Biochemist: How does a small helical binder cover exposed hydrocarbon on an mRNA interferase from Actinomycetota while accommodating the charges and backbone groups around it?

The target sequence is MSALRGEVWLIDFGDPIGREQAGRRPAVVISADALNESRAGVIIVVPTTTRYRGLPSHIELDPASSGLSEISYAKCEDVKSISEERQIARLGLIGQEPLFEIGRVLRLLFDI

The starting binder is MSEEERFELAKAHALNLASQVIDDFEAKRDELTEGDEKFLARLEELQELIEKSKNSEELKAPASEFLDAIEEN

Folding the sequences together gives this model.
């Protein structure tokens, strides 16, 4: 089943590598719906953490609007492509404002 | 952070994501539609331009086009 841009999914990221977050974690789908529907079976996601770090690349997600159980932060610097097969469960949908902020921060990270 | 360090980090971010998406598309090469193959070819073209960039000025257009391709229609 294809994810939609802005949805929050529980994703199995597998084993940790270095300081990379691993295991099952919520992530925000940022890839366009058309890309998510491709035969490549890939989605592009921004993983979340509940640990507050105050970094400008971390976007706060309100639990009431995202389907998450507690305040969480989308770690834009950890954006990655994954197989849709790693999707476990749909948790919710973030609001338009945090989704826009994720896009803005990604562009800043790419020096745009 | 110096301007040069900022450029190198941005380039590394862009290449890392582009490589992941391209590799994932390549893994399903036999299943791709003609539209998917055109999209992959565009991503490969953008990846090459990003790789060849020598400064923020050269990086800006291909990196922006790459993010637009991923997030927009």

Structural biologist: Mainly with its first and third helices, which meet the target's hydrophobic Leu35, Val42, Ile44 and Phe110, flanked by Arg5, Arg107 and Asp111. Every structure here, and every verdict on binding, is computed rather than measured.

Biochemist: What happens with Leu17Tyr, Asp24Tyr and Glu71Met in the binder?

Structural biologist: That candidate ranks far lower and docks differently. Leu17 had touched target Val79 and Lys80, Asp24 had hydrogen-bonded to target Ser81, and Glu71 had paired with target Arg5 and Arg107. Their replacements settle elsewhere, against the target's Leu91, Asp12 and Pro26, respectively.

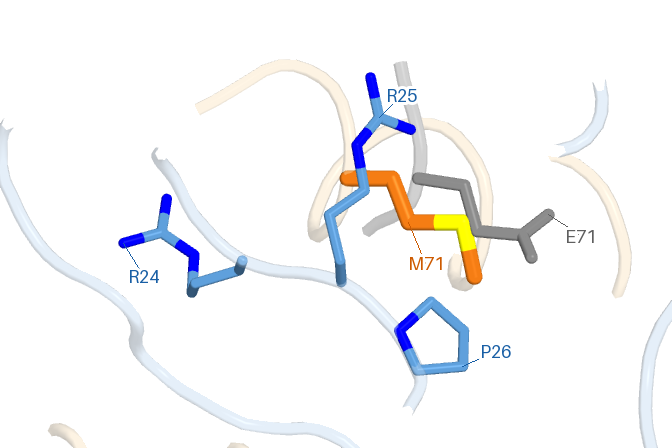
Glu71Met near target Arg24, Arg25 and Pro26, with the old binder superposed on the new pose (old side chain gray, new orange, target blue). Throughout, dashed lines are the polar contacts of just the one model drawn; the description keeps to bonds found in a majority of the models.

Biochemist: And Leu32Tyr, Asp68Glu and Ile70Met?

Structural biologist: The calculation strongly disfavors them and finds no reliable placement. Originally Leu32 meets target Ala40, Asp68 pairs with target Arg107, and Ile70 lies against target Leu35 and Ile44. I can't single out a cause.

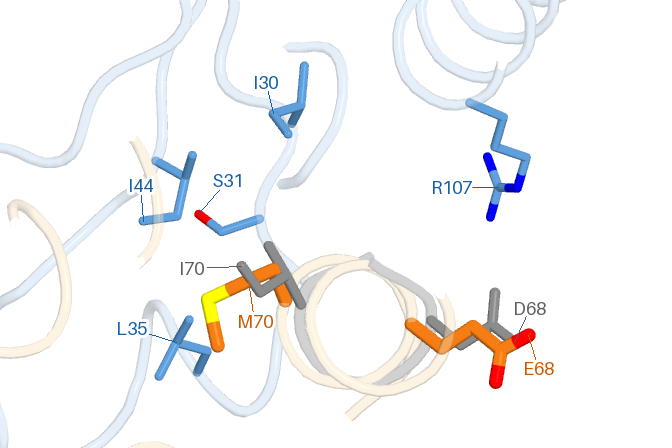
Ile70Met and Asp68Glu with target Leu35, Ile44 and Arg107.

Biochemist: What about Lys28Arg, Leu32Val and Phe66Met?

Structural biologist: Predicted binding is much weaker. Arg28 adds hydrogen bonds to target Ala40 and Ser83, and Met66 keeps the contact with target Phe110. However, the shorter Val32 hardly reaches target Ala40, and binder Asp36 loses target Ser38 and Arg39, perhaps loosening that edge.

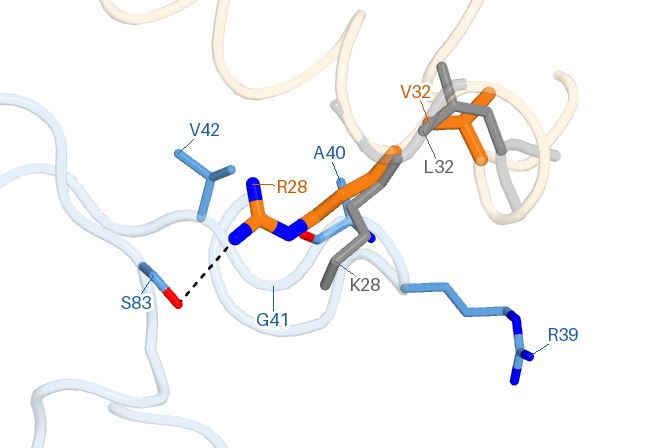
Lys28Arg and Leu32Val near target Arg39, Ala40 and Ser83.

Biochemist: How do Ala10His and Ile70Tyr fare?

Structural biologist: They rank far lower, with the docking uncertain. Ala10 sits against target Phe110 and Asp111, and Ile70 against target Leu35 and Ile44, so either ring might crowd a close fit.

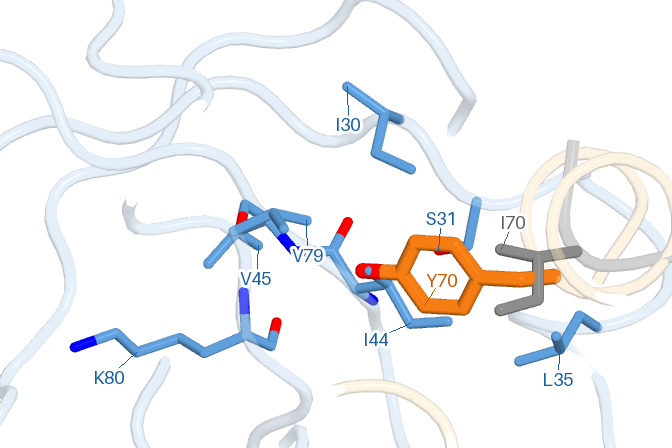
Ile70Tyr, overlaid on the earlier pose, near target Leu35 and Ile44.

Biochemist: Take Gln20Tyr, Ser56Tyr and Ile70Trp.

Structural biologist: Computed binding drops sharply, and no dependable complex emerges. Aromatics replace Gln20, which hydrogen-bonds to target Ser81's backbone, and Ser56, which bonds to target Asp111. Ile70 may be hard to replace, but it never changes alone.

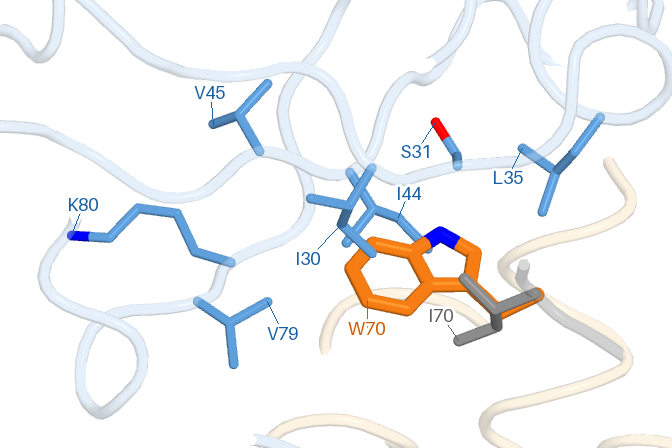
Ile70Trp, overlaid on the earlier pose, near target Leu35 and Ile44.

Biochemist: What do Leu59His and Asn73Ser do?

Structural biologist: This candidate ranks higher and becomes the current lead. Leu59 only grazed target Phe110, whereas His59 hydrogen-bonds to its backbone, which leucine's side chain cannot do. Ser73 gives the previously unengaged tail a contact with target Ala34, and binder Lys60 gains a bond to target Asp111's backbone. Either substitution could be responsible.

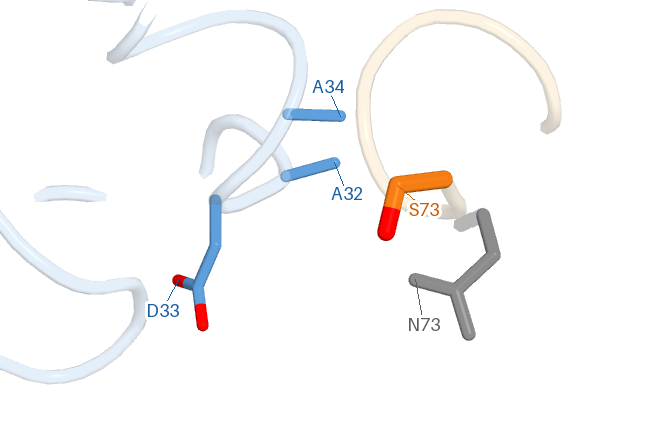
Asn73Ser beside target Ala32, Asp33 and Ala34.

Biochemist: On that lead, what about Val21Glu, Asp24Thr and Glu72Trp?

Structural biologist: Predicted binding is far weaker, with no trustworthy pose. Val21 normally touches target Ile44, where burying a carboxylate could be costly. Asp24's bond to target Ser81 is also at stake, while Glu72 was peripheral.

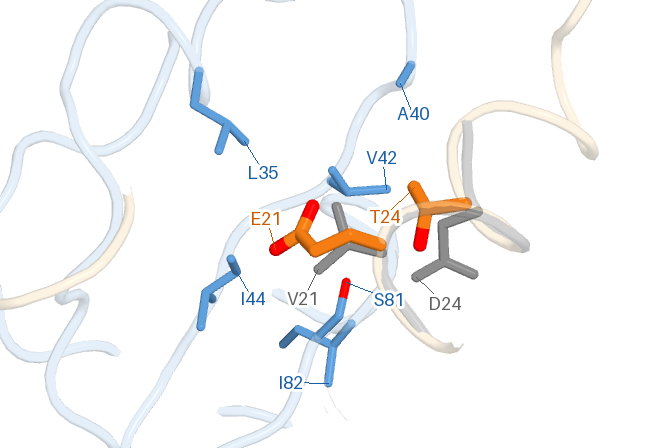
Val21Glu and Asp24Thr, overlaid on the earlier pose, near target Val42, Ile44 and Ser81.

Biochemist: And Asp24Glu with Leu32Gln?

Structural biologist: The pair is heavily disfavored by the calculation. The longer Glu24 touches target Val42 and Ser83 but loses the bond to target Ser81, while polar Gln32 gives up leucine's contact with target Ala40. Both losses may matter.

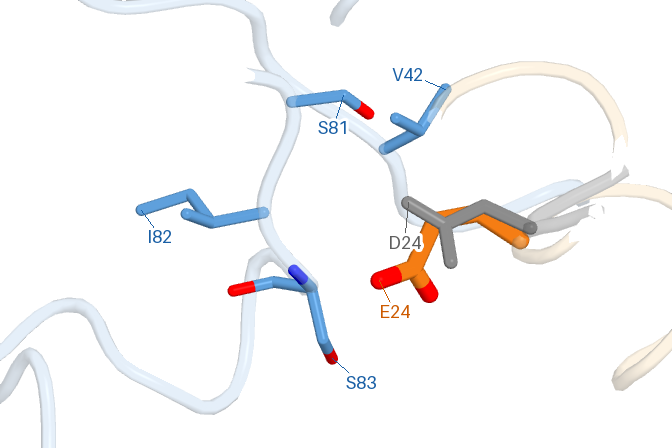
Asp24Glu beside target Val42, Ser81 and Ser83.

Biochemist: What does Leu17Ala do alone?

Structural biologist: Computed binding goes down steeply. From the first helix, Leu17 spans the target's Val79, Lys80 and Phe110, whereas alanine just brushes the last of these. Shortening it probably leaves hydrophobic surface uncovered.

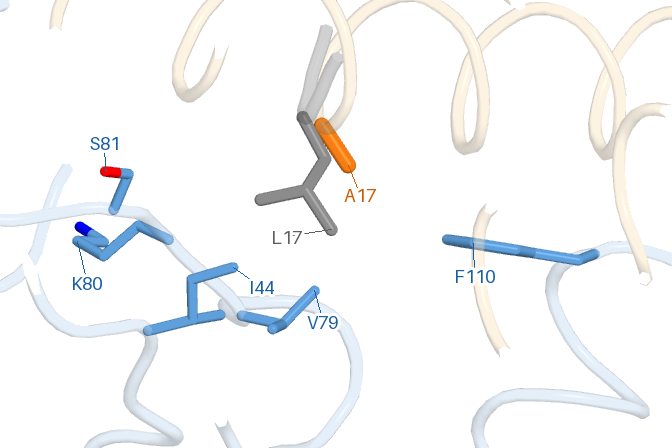
Leu17Ala facing target Val79, Lys80 and Phe110.

Biochemist: And Asp68Ala, in the third helix?

Structural biologist: It ranks about the same, so the current lead stays. The salt bridge to target Arg107 disappears, but binder Glu72 forms one instead, which may compensate.

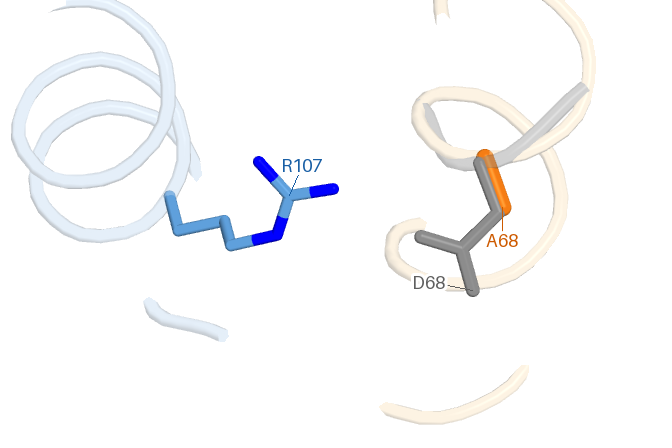
Asp68Ala near target Arg107.

Biochemist: How about Lys60Asn?

Structural biologist: Predicted binding is weaker. Lys60 offers target Asp111 both a salt bridge and a hydrogen bond to its backbone. Asparagine, shorter and neutral, keeps neither, suggesting that reach and positive charge help here.

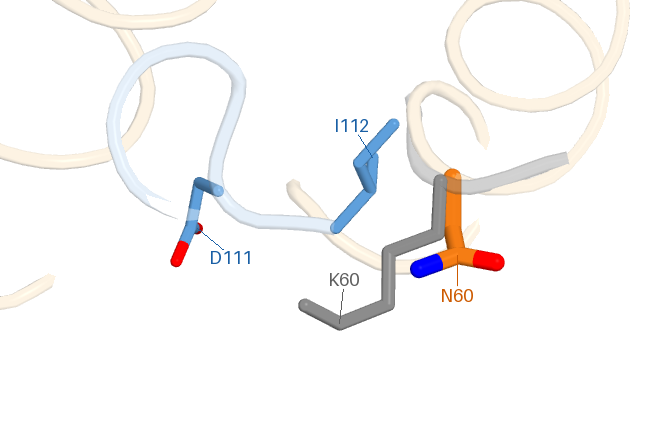
Lys60Asn near target Asp111 and Ile112.

Biochemist: What comes of Asp24His?

Structural biologist: The calculation favors it, making this the current lead. Aspartate touched target Val42 and bonded to target Ser81; histidine keeps Val42 and lies along the target strand from Ser81 through Ile82 to Ser83. Its flat, polar ring probably covers this mixed surface more fully.

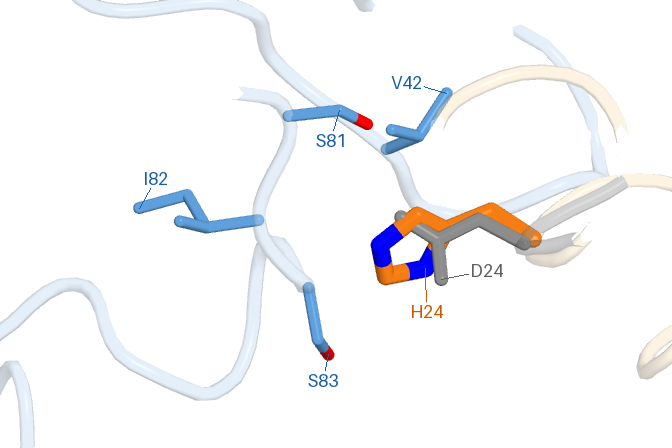
Asp24His against target Val42, Ser81, Ile82 and Ser83.

Biochemist: Consider Phe25Ile, Phe39Tyr and Glu71Leu.

Structural biologist: Together they rank lower. Ile25 retains target Ala40 but loses the phenyl ring's contacts with target Leu35 and Val42, while Tyr39 still meets that leucine. Leu71 touches target Ile30 but cannot form salt bridges with target Arg5 and Arg107. Lost coverage and lost charge pairing are both plausible causes.

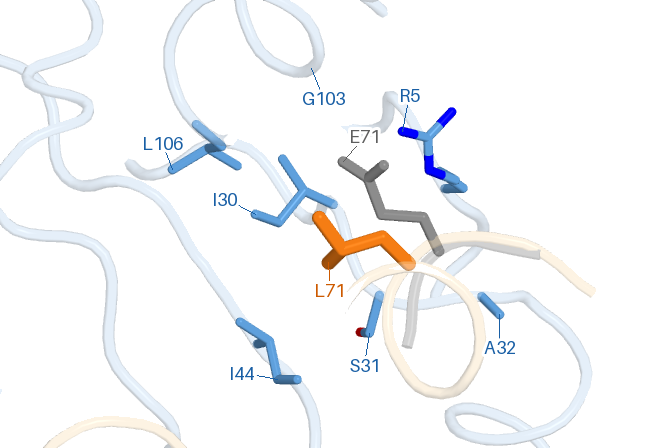
Glu71Leu near target Arg5, Ile30 and Leu106.

Biochemist: What about His13Phe, Ser56Lys and Ser73Asp?

Structural biologist: Computed binding goes up, and the current lead takes all three. His13 touched only target Phe110; the more hydrophobic Phe13 also reaches the target's Glu77, Val79 and Leu109. Lys56 replaces serine's hydrogen bond to target Asp111 with a salt bridge, as binder Lys60 shifts to target Ile112. Asp73, replacing a loosely engaged serine, bonds to the backbone of target Asp33 and Ala34 despite the nearby like charge. The credit can't be divided.

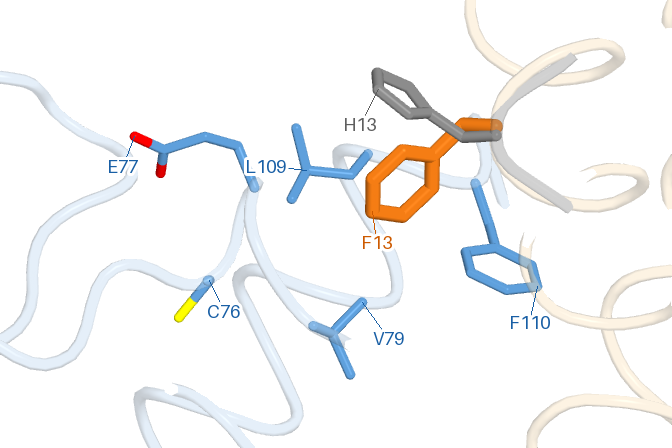
His13Phe among target Glu77, Val79, Leu109 and Phe110.

Biochemist: And Leu32Trp, in the loop?

Structural biologist: It ranks below the current lead. Leucine rests against target Arg39 and Ala40, but tryptophan finds no lasting contact, and binder Phe25 and Asp36 lose target Ser38. The indole may fit this edge poorly.

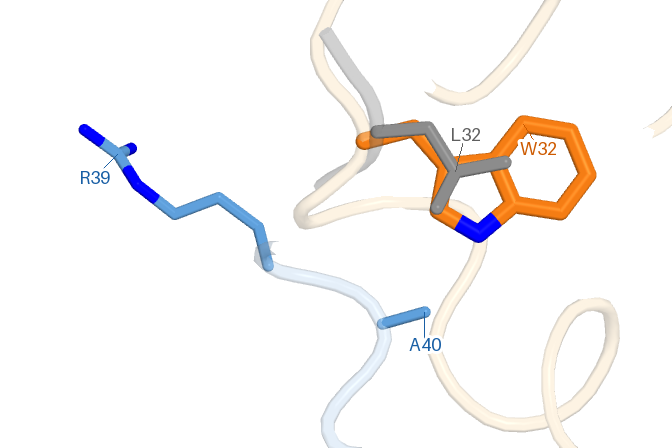
Leu32Trp near target Arg39 and Ala40.

Biochemist: How do Ala63Thr, Glu71Asp and Asp73Asn compare?

Structural biologist: Predicted binding is much weaker. Thr63 meets target Phe110 and Ile112 more fully than alanine did. But the shorter Asp71 keeps target Arg5 while losing Arg107, and Asn73 drops the bonds to the target backbone, which may outweigh that gain.

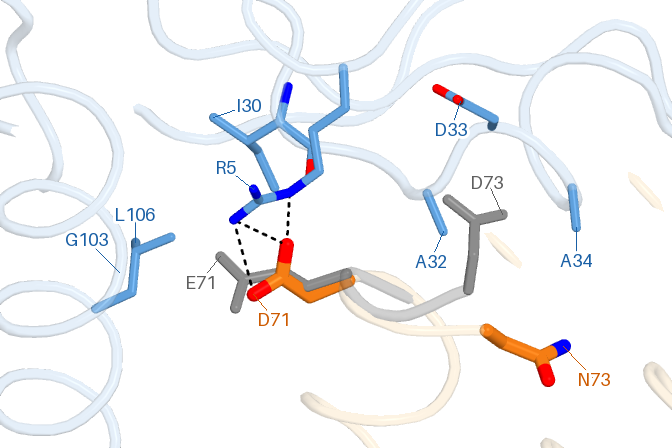
Glu71Asp and Asp73Asn near target Arg5, Asp33 and Ala34.

Biochemist: And Phe13Leu, Lys56Asp and Glu71Arg?

Structural biologist: They rank far lower, and the arrangement is unresolved. In the current lead's pose, Asp56 would face target Asp111 and Arg71 the target's arginines, plausibly turning attraction into repulsion. Leu13 also removes the ring beside target Phe110.

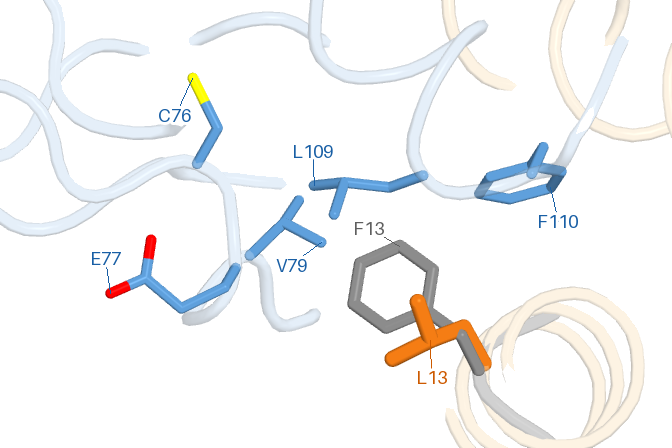
Phe13Leu, overlaid on the earlier pose, near target Val79, Leu109 and Phe110.

Biochemist: Which design is best overall?

Structural biologist: The one carrying His13Phe, Asp24His, Ser56Lys, Leu59His and, by way of serine, Asn73Asp. It ranks far above the start, with a confidently predicted interface.

Its sequence is MSEEERFELAKAFALNLASQVIDHFEAKRDELTEGDEKFLARLEELQELIEKSKNKEEHKAPASEFLDAIEED

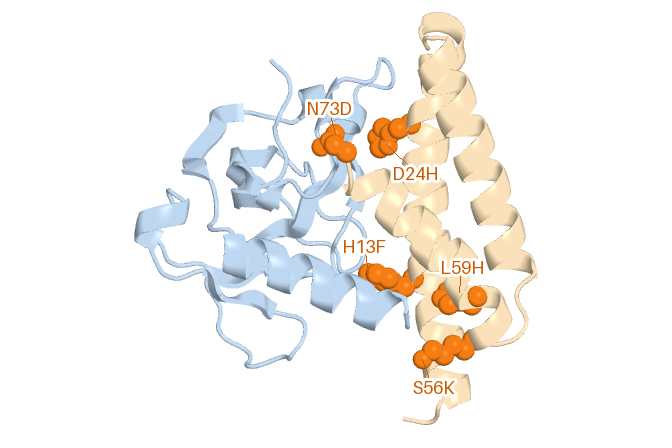
The final complex, with the target pale blue, the binder pale orange and side chains differing from the start as orange spheres.

Biochemist: So what does this target want from a binder?

Structural biologist: The predictions favor a hydrophobic core with polar partners around it. Binder Phe13 and Leu17 cover the patch around target Val79 and Phe110, while Val21, Phe25 and Ile70 share target Leu35, Val42 and Ile44. Leu32 suits the target's Ala40 edge, and His24 its Ser81 strand. At the rim, they favor binder lysines at 56 and 60 near target Asp111, Glu71 reaching both target arginines, and His59 and Asp73 bonding to target backbone. Binder Asp68 appears dispensable.

Single substitutions argue against shrinking Leu17, swapping Lys60 for asparagine or enlarging Leu32 to tryptophan. Combined substitutions argue, less conclusively, against aromatics at binder position 70, charge at 21, and charge reversal at 56 or 71.